User: The target is a DUF1476 domain-containing protein from Alphaproteobacteria, and the binder is an antibody Fv.

Target sequence: MKTYDNPGKASEKKFVLEAQQEFKAESRRNKKLAVWVGELLGKSEKETKSYVTEVIMADMEEAGDEDVFRKIRADLDAANLDISDTVLRDRMRLLMEEAREEIAAEAGLL

Starting design: VH: EVQLQESGPGLVQPSQSLSITCTVSGFSLSNYAVHWVRQSPGKGLEWLGVIVKERSSAYNAAFISRLSISKDNSKSQVFFKMNSLQTNDTAIYFCVRARGPGEGFAYWGQGTLVTVSA VL: DVLMTQTPLSLPVSLGDQASISCRSSQTDEEYFAEPMIEWYLQKPGQSPKLLIYKISNRASGVPDRFSGSGSGTDFTLKISRVEAADLGVYYCFQVGVGVSTFGGGTKLEIK

Predicted complex (target, then binder):
């Protein structure tokens, strides 16, 4: 269930700044995730950089992790890698936590 | 058929807020991001921001302090709100959609002219 | 933020000429993208912009093969091998970034 606030101008600006940080964290998570999956798929350094682009572009039109999950699921299945959905979702969660900490530290919020 | 249509106020006074509604058809806002672009005589085209299908937004840094983008999926509407308008915010405002990820803005609204004048 | 510089600002041509429009980015986003995500748009008078090229060199659906895009690093070019009257208007380059995307200032293709 999602609750909506209708904050004043100062609170609205704070909500916008928090959303910007979350978007940066999602992009950072997607880079980390694509690197990890590229290693699982045996990609070269150049191929991994291209894969990072693919994963980020898949997510830039959509928030959240479902389109990224589906893309990676499909890529793992095409390569016959038996990584479970639970392992993949746990990895995505851990990388998102790491990305949030990195983005917050870079912004001076920690 | 994919369509986007902007509806705005036409004329706005300096320091006031601008509200534009983008009504879409032929696709679901739960499946596609919608971007905002404006075109002014002095600066040409400017990308302003995006709202993605799960309601996260990203903004051009020059506008982040005064711009918000929201939507109502059930009404097929995207809402653009920009505060503290000045005369150099006079422009044609477009809502746009990409064909797919990284495949460019294939679908543009007709644009709505907003004039900021005392 | 990325600054996209187009040259020339105005490009007068005769019909049938080859035209070349340059776009230079102030930075690449090599942290996230293998190649810069560059697009080209044409806007004819009284119309919304129309997508011509995406991912540096891919033509959008319905775009004639006389349009070609190329480039790498920070330097990108749109070429039109034989300009037709339908090609006149303002051309914009565009760089897709993470979080922020940026248009160039435009190049007006017009008759001499």

What is the site like?

Expert: It is mostly helical, with a loop from Glu62 to Asp65. Hydrophobic residues such as Val16, Phe23 and Met57 lie among many acidic ones, including Glu12, Glu26, Asp59 and Glu61. All structures and effects on binding here are a prediction model's judgments, not measurements. Numbering is sequential along each chain rather than by an antibody scheme. Each trial is compared with the reference, the best design so far.

User: What does heavy-chain Val52→Tyr do?

Expert: Val52 is in CDR-H2, and its partners are unknown because the starting design cannot be placed reliably on the target. The variant performs about the same in silico, so the reference stays. The larger aromatic side chain leaves the placement unresolved.

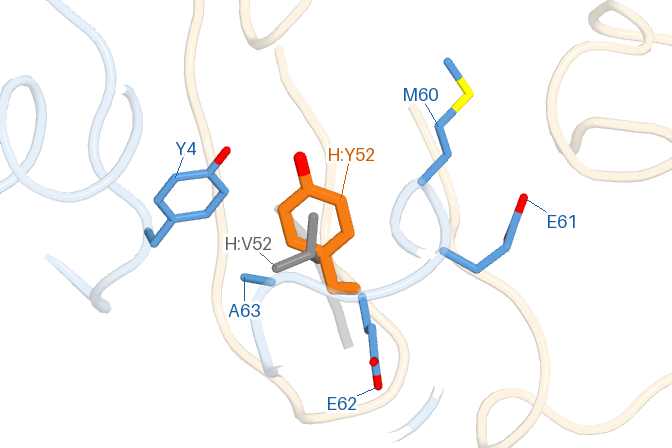
Heavy-chain Val52→Tyr, with the old side chain gray, the new one orange and target residues, including Met60, Glu61 and Ala63, blue. These views use one predicted model apiece and draw its polar contacts as dashes; the text follows the consensus of the predictions, so the two can differ.

User: And light-chain Tyr32→Leu?

Expert: This CDR-L1 tyrosine has no dependable contacts to describe. With leucine the design is less likely to bind, by the model, and the change is dropped. Losing the ring or its hydroxyl may matter, but the pose is too uncertain to say.

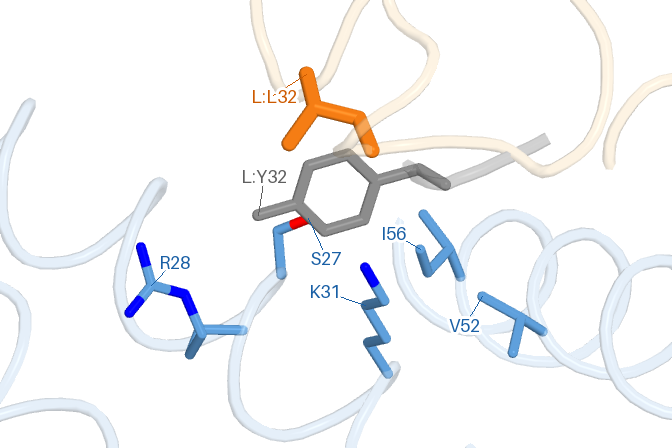
Light-chain Tyr32→Leu, with target Ser27, Arg28, Lys31, Val52 and Ile56.

User: What about its neighbor, light-chain Phe33→Tyr?

Expert: What Phe33 touches is also unclear. The trial comes out level in silico, and phenylalanine stays. The added hydroxyl does not settle how the antibody sits.

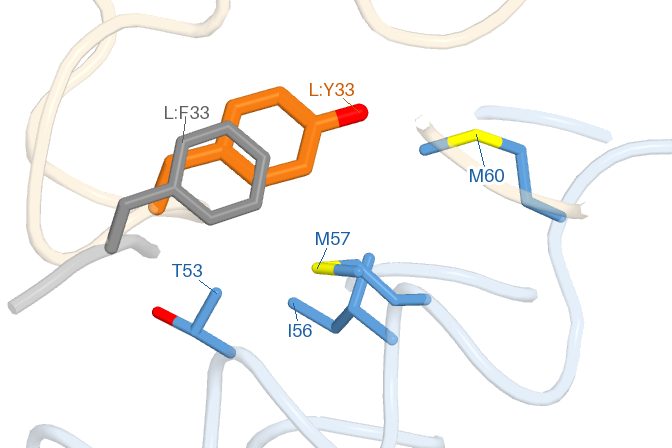
Light-chain Phe33→Tyr, with target Thr53, Ile56, Met57 and Met60.

User: How does light-chain Gly97→Pro fare?

Expert: Gly97 lies in CDR-L3, with no established partner. Proline underperforms in silico and is not kept. It may restrict a backbone that needs glycine's freedom, though there is no trustworthy pose to support that.

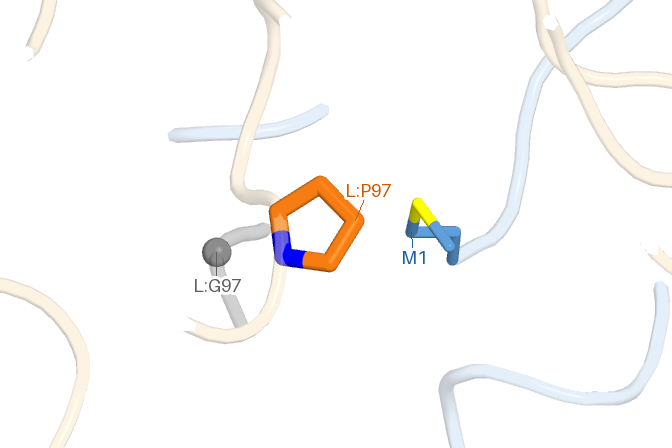
Light-chain Gly97→Pro, with the old binder laid onto the new pose and target Met1 drawn.

User: What happens with heavy-chain Glu54→Ser?

Expert: The contacts of this CDR-H2 glutamate are undetermined. By the model, the variant is less likely to bind, so glutamate remains. Removing a negative charge might seem helpful against an acidic site, and the uncertain structures do not explain why it fails here.

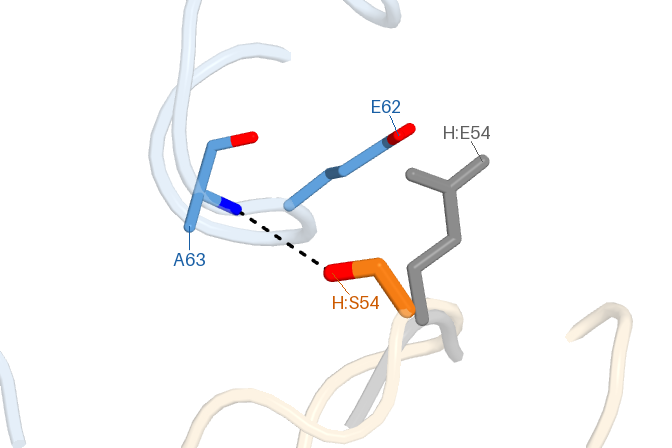
Heavy-chain Glu54→Ser, with the old binder laid onto the new pose and target Glu62 and Ala63 drawn.

User: And heavy-chain Pro101→Val?

Expert: Pro101 sits in CDR-H3, without assignable contacts at this stage. Valine underperforms in silico and is discarded. The pose remains doubtful, but proline's ring may help shape the loop.

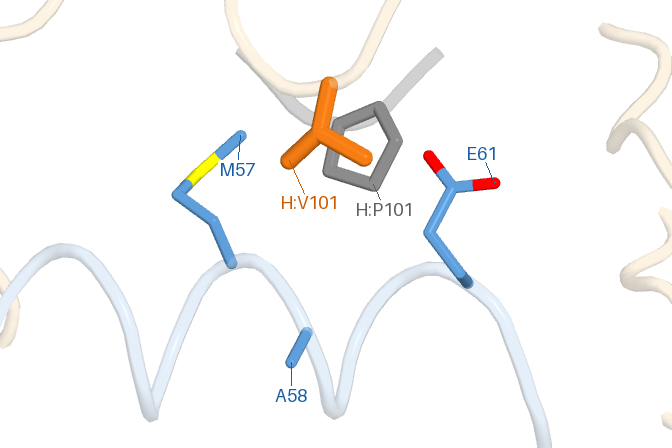
Heavy-chain Pro101→Val, with target Met57, Ala58 and Glu61.

User: What about heavy-chain Glu54→Asp?

Expert: This shortens the same glutamate, whose partners are still unknown. The design is less likely to bind, by the model, and the reference holds. No reliable pose emerges. Since serine and aspartate both lose, length may matter here, and charge alone seems insufficient.

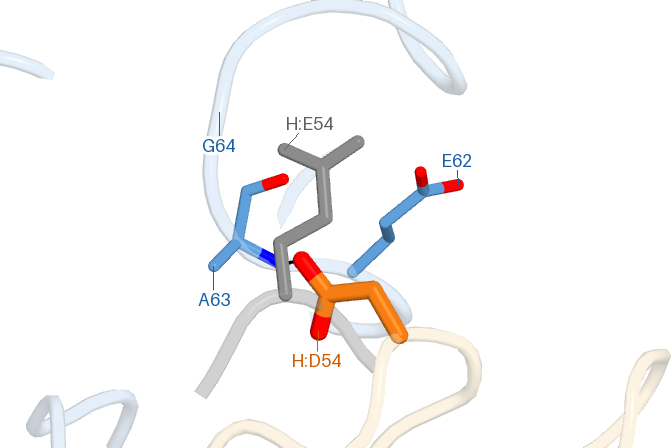
Heavy-chain Glu54→Asp, with target Glu62, Ala63 and Gly64.

User: How does light-chain Val96→Ile compare?

Expert: Val96 is in CDR-L3, with its contacts unresolved. Isoleucine underperforms in silico, so valine stays. The extra carbon could crowd its surroundings, but without a settled pose that is a guess.

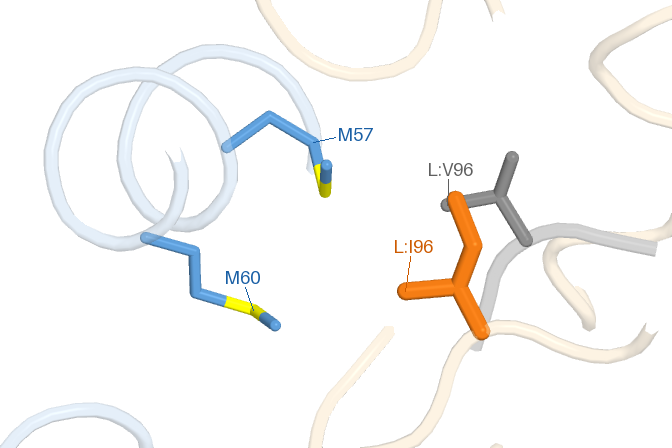
Light-chain Val96→Ile, with target Met57 and Met60.

User: And light-chain Tyr32→Val?

Expert: The tyrosine, still without known partners, gives way to a small branched residue. This makes the design less likely to bind, by the model, and is rejected. The placement stays uncertain, but the losses with both leucine and valine suggest that hydrophobicity alone is not enough.

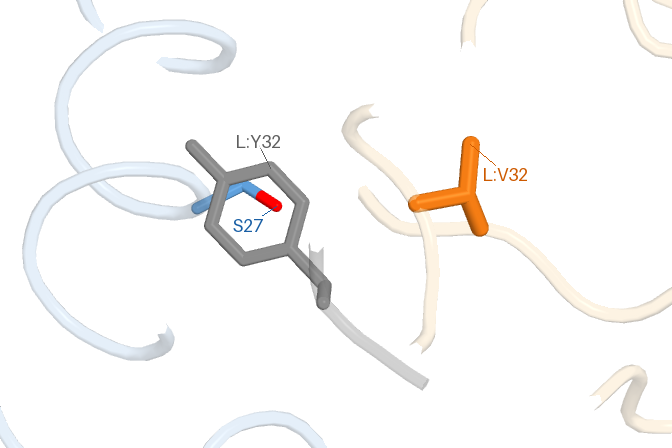
Light-chain Tyr32→Val, with the old binder laid onto the new pose and target Ser27 drawn.

User: What about heavy-chain Asn31→Ser / light-chain Gly99→Ser?

Expert: These lie in CDR-H1 and CDR-L3, respectively, and neither old residue has defined contacts. The pair outperforms the start by a wide margin in silico and becomes the reference.

The antibody now has a well-defined pose. Heavy-chain Ser31 forms a backbone-to-backbone hydrogen bond with target Ala63, while light-chain Ser99 rests against target Phe23 and Lys24. The smaller heavy-chain residue may let its backbone approach the target's loop, and replacing glycine may steady CDR-L3. Neither change is tested alone, so the credit belongs to the pair.

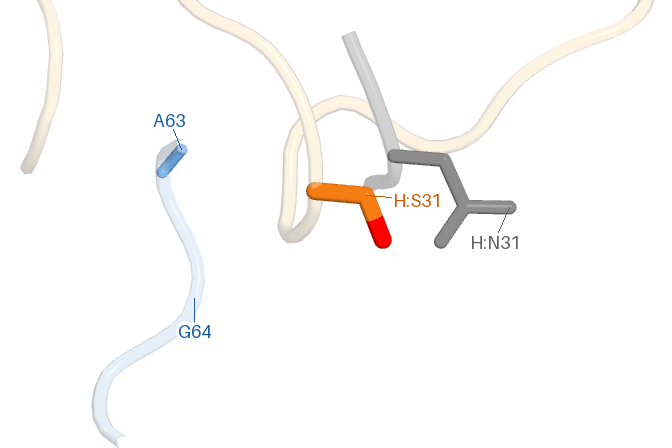
Heavy-chain Asn31→Ser, with target Ala63 and Gly64.

User: What does light-chain Val98→Ile do?

Expert: In CDR-L3, Val98 only grazes target Phe23, Ser27 and Met60. The variant is far less likely to bind, by the model, and is dropped. The defined pose disappears. Light contact need not mean spare room, and the larger side chain may disturb the loop's fit.

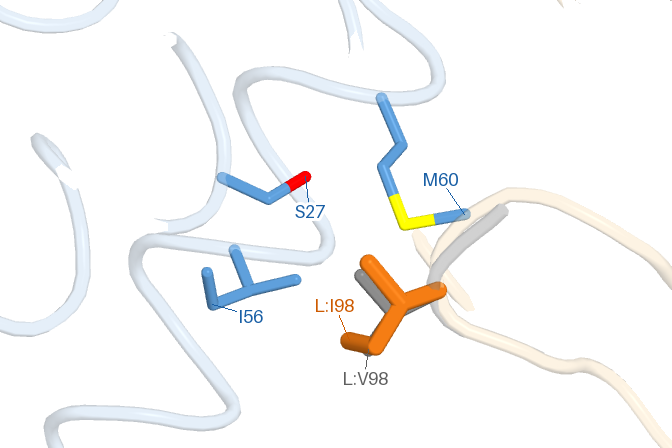
Light-chain Val98→Ile, with the variant laid onto the earlier pose and target Ser27, Ile56 and Met60 drawn.

User: And light-chain Phe33→Pro?

Expert: Phe33 now lies against target Thr53 and Met57. Proline outperforms it in silico and is carried forward.

Pro33 itself just brushes Thr53, but contacts shift elsewhere. Heavy-chain framework residues Ser70 and Lys81 meet target Phe15 and Glu12, respectively, and light-chain Met37 meets target Thr53. Heavy-chain Val50 leaves target Phe23, light-chain Glu31 leaves target Lys31, and light-chain Glu30 loses a backbone hydrogen bond to target Lys49. Since tyrosine makes little difference in the earlier trial, the gain plausibly comes from proline reshaping CDR-L1 and adjusting how the whole antibody sits.

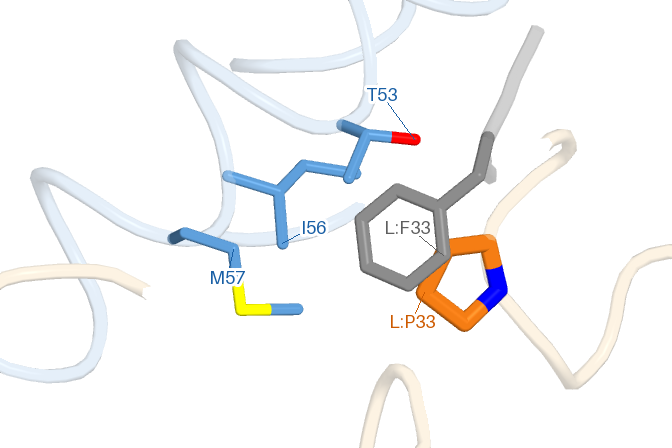
Light-chain Phe33→Pro, with target Thr53, Ile56 and Met57.

User: How does light-chain Glu30→Thr fare?

Expert: In this reference, the CDR-L1 glutamate has no persistent contact with the target. With threonine the design is more likely to bind, by the model, and becomes the reference. Threonine has no lasting partner either, so contacts do not explain the gain. Less negative charge near an acidic target, or a different loop preference, might contribute.

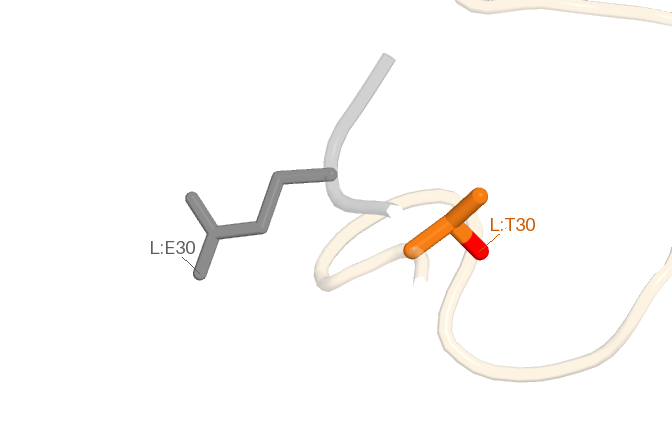
Light-chain Glu30→Thr, with the old binder laid onto the new pose and no target residue close enough to draw.

User: What happens with heavy-chain Ala58→Tyr?

Expert: This CDR-H2 alanine sits against target Phe23. Tyrosine underperforms severely in silico, so alanine stays. The antibody can no longer be placed reliably, probably because a ring cannot fit where a methyl group meets Phe23.

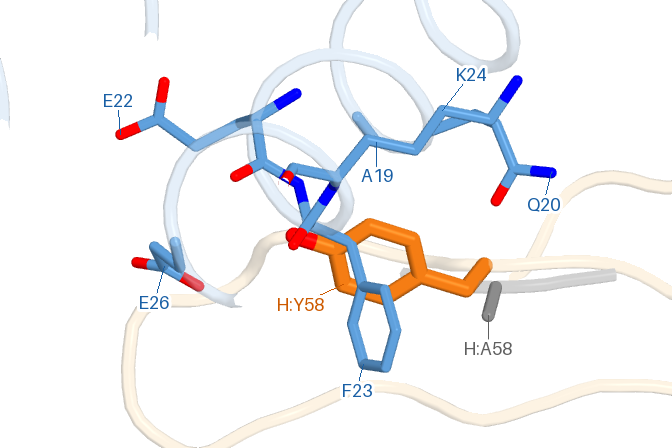
Heavy-chain Ala58→Tyr, with the variant laid onto the earlier pose and target residues including Ala19, Gln20, Phe23 and Glu26 drawn.

User: And heavy-chain Pro101→Ala / light-chain Pro33→Lys?

Expert: Heavy-chain Pro101 contacts target Met57, Ala58 and Glu62, and in the current reference light-chain Pro33 also leans on Met57. Replacing both leaves the design less likely to bind, by the model, so both prolines remain.

Ala101 retains only Met57, and Lys33 makes only glancing contact with target Lys49. Light-chain Glu31 gains a salt bridge to target Arg28 and a backbone hydrogen bond to target Lys31, and light-chain Tyr32 meets target Ser27. However, heavy-chain Lys53 loses target Ala63, and light-chain Ala34 loses target Lys49. The new contacts may not make up for looser loops and poorer packing around Met57. Valine's earlier loss at heavy-chain position 101 fits that reading, but this trial cannot separate the two changes.

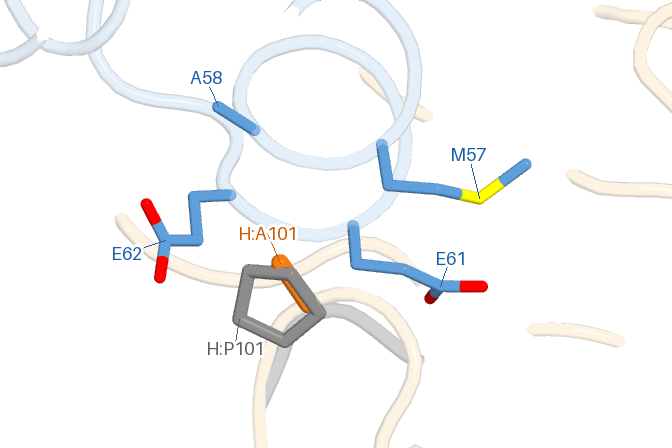
Heavy-chain Pro101→Ala, with target Met57, Ala58, Glu61 and Glu62.

User: What about light-chain Tyr32→Phe?

Expert: Tyr32 now nestles against target Lys31, Lys49 and Val52. The variant is about as likely to bind, by the model, and the reference is unchanged. Phenylalanine keeps only the Lys31 contact. The ring seems to matter more than the hydroxyl, although the leucine and valine comparisons come from the starting design.

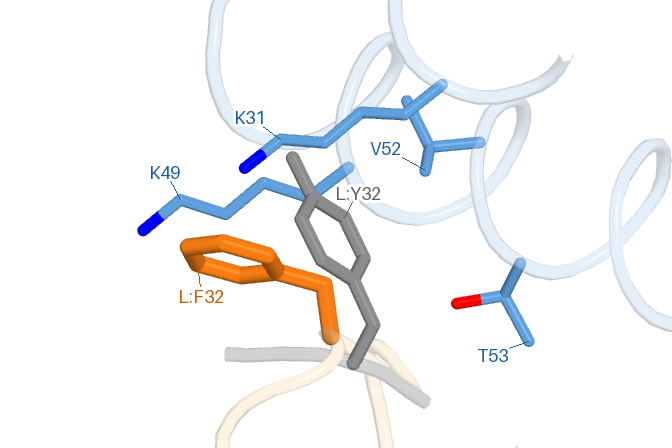
Light-chain Tyr32→Phe, with target Lys31, Lys49, Val52 and Thr53.

User: Which design is best overall?

Expert: It carries heavy-chain Asn31→Ser and light-chain Glu30→Thr / Phe33→Pro / Gly99→Ser. By the model, it is far more likely to bind than the start, and its interface is predicted with confidence.

Final design: VH: EVQLQESGPGLVQPSQSLSITCTVSGFSLSSYAVHWVRQSPGKGLEWLGVIVKERSSAYNAAFISRLSISKDNSKSQVFFKMNSLQTNDTAIYFCVRARGPGEGFAYWGQGTLVTVSA VL: DVLMTQTPLSLPVSLGDQASISCRSSQTDTEYPAEPMIEWYLQKPGQSPKLLIYKISNRASGVPDRFSGSGSGTDFTLKISRVEAADLGVYYCFQVGVSVSTFGGGTKLEIK

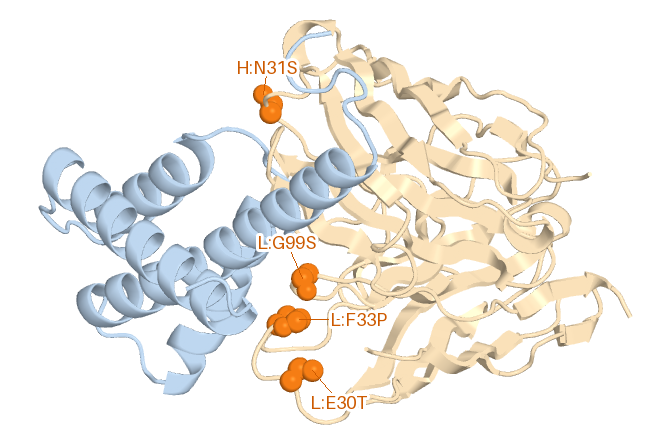
The whole final complex, with the target pale blue, the binder pale orange and side chains that differ from the start as orange spheres.

User: What does this target want from a binder?

Expert: The predictions favor positive or hydrogen-bonding partners for its acidic residues. Heavy-chain Lys53 forms salt bridges with target Glu26 and Asp59, while heavy-chain Ser56 and His35 hydrogen-bond to target Glu26 and Glu61, respectively. The framework takes part too, with heavy-chain Lys81 and Asn83 engaging target Glu12. Heavy-chain Tyr59 and Ile64 give target Val16 hydrophobic cover. These roles rest on the modelled structure, since no trial alters them.

Small residues appear to suit CDR-H1, where heavy-chain Ser30, Ser31 and Ala33 pair backbones with target Gly64, Ala63 and Glu61. Target Met57 is met by nonpolar side chains: heavy-chain Pro101 and light-chain Pro33, Met37 and Val96. On the light chain, the predictions also favor an aromatic ring at 32, threonine over glutamate at 30, and Ser99 in combination with heavy-chain Ser31.

They disfavor shortening heavy-chain Glu54, replacing heavy-chain Pro101, and putting isoleucine at light-chain 96 or proline at light-chain 97. Above all, they favor avoiding extra bulk beside target Phe23, so heavy-chain Ala58 and light-chain Val98 are best kept small.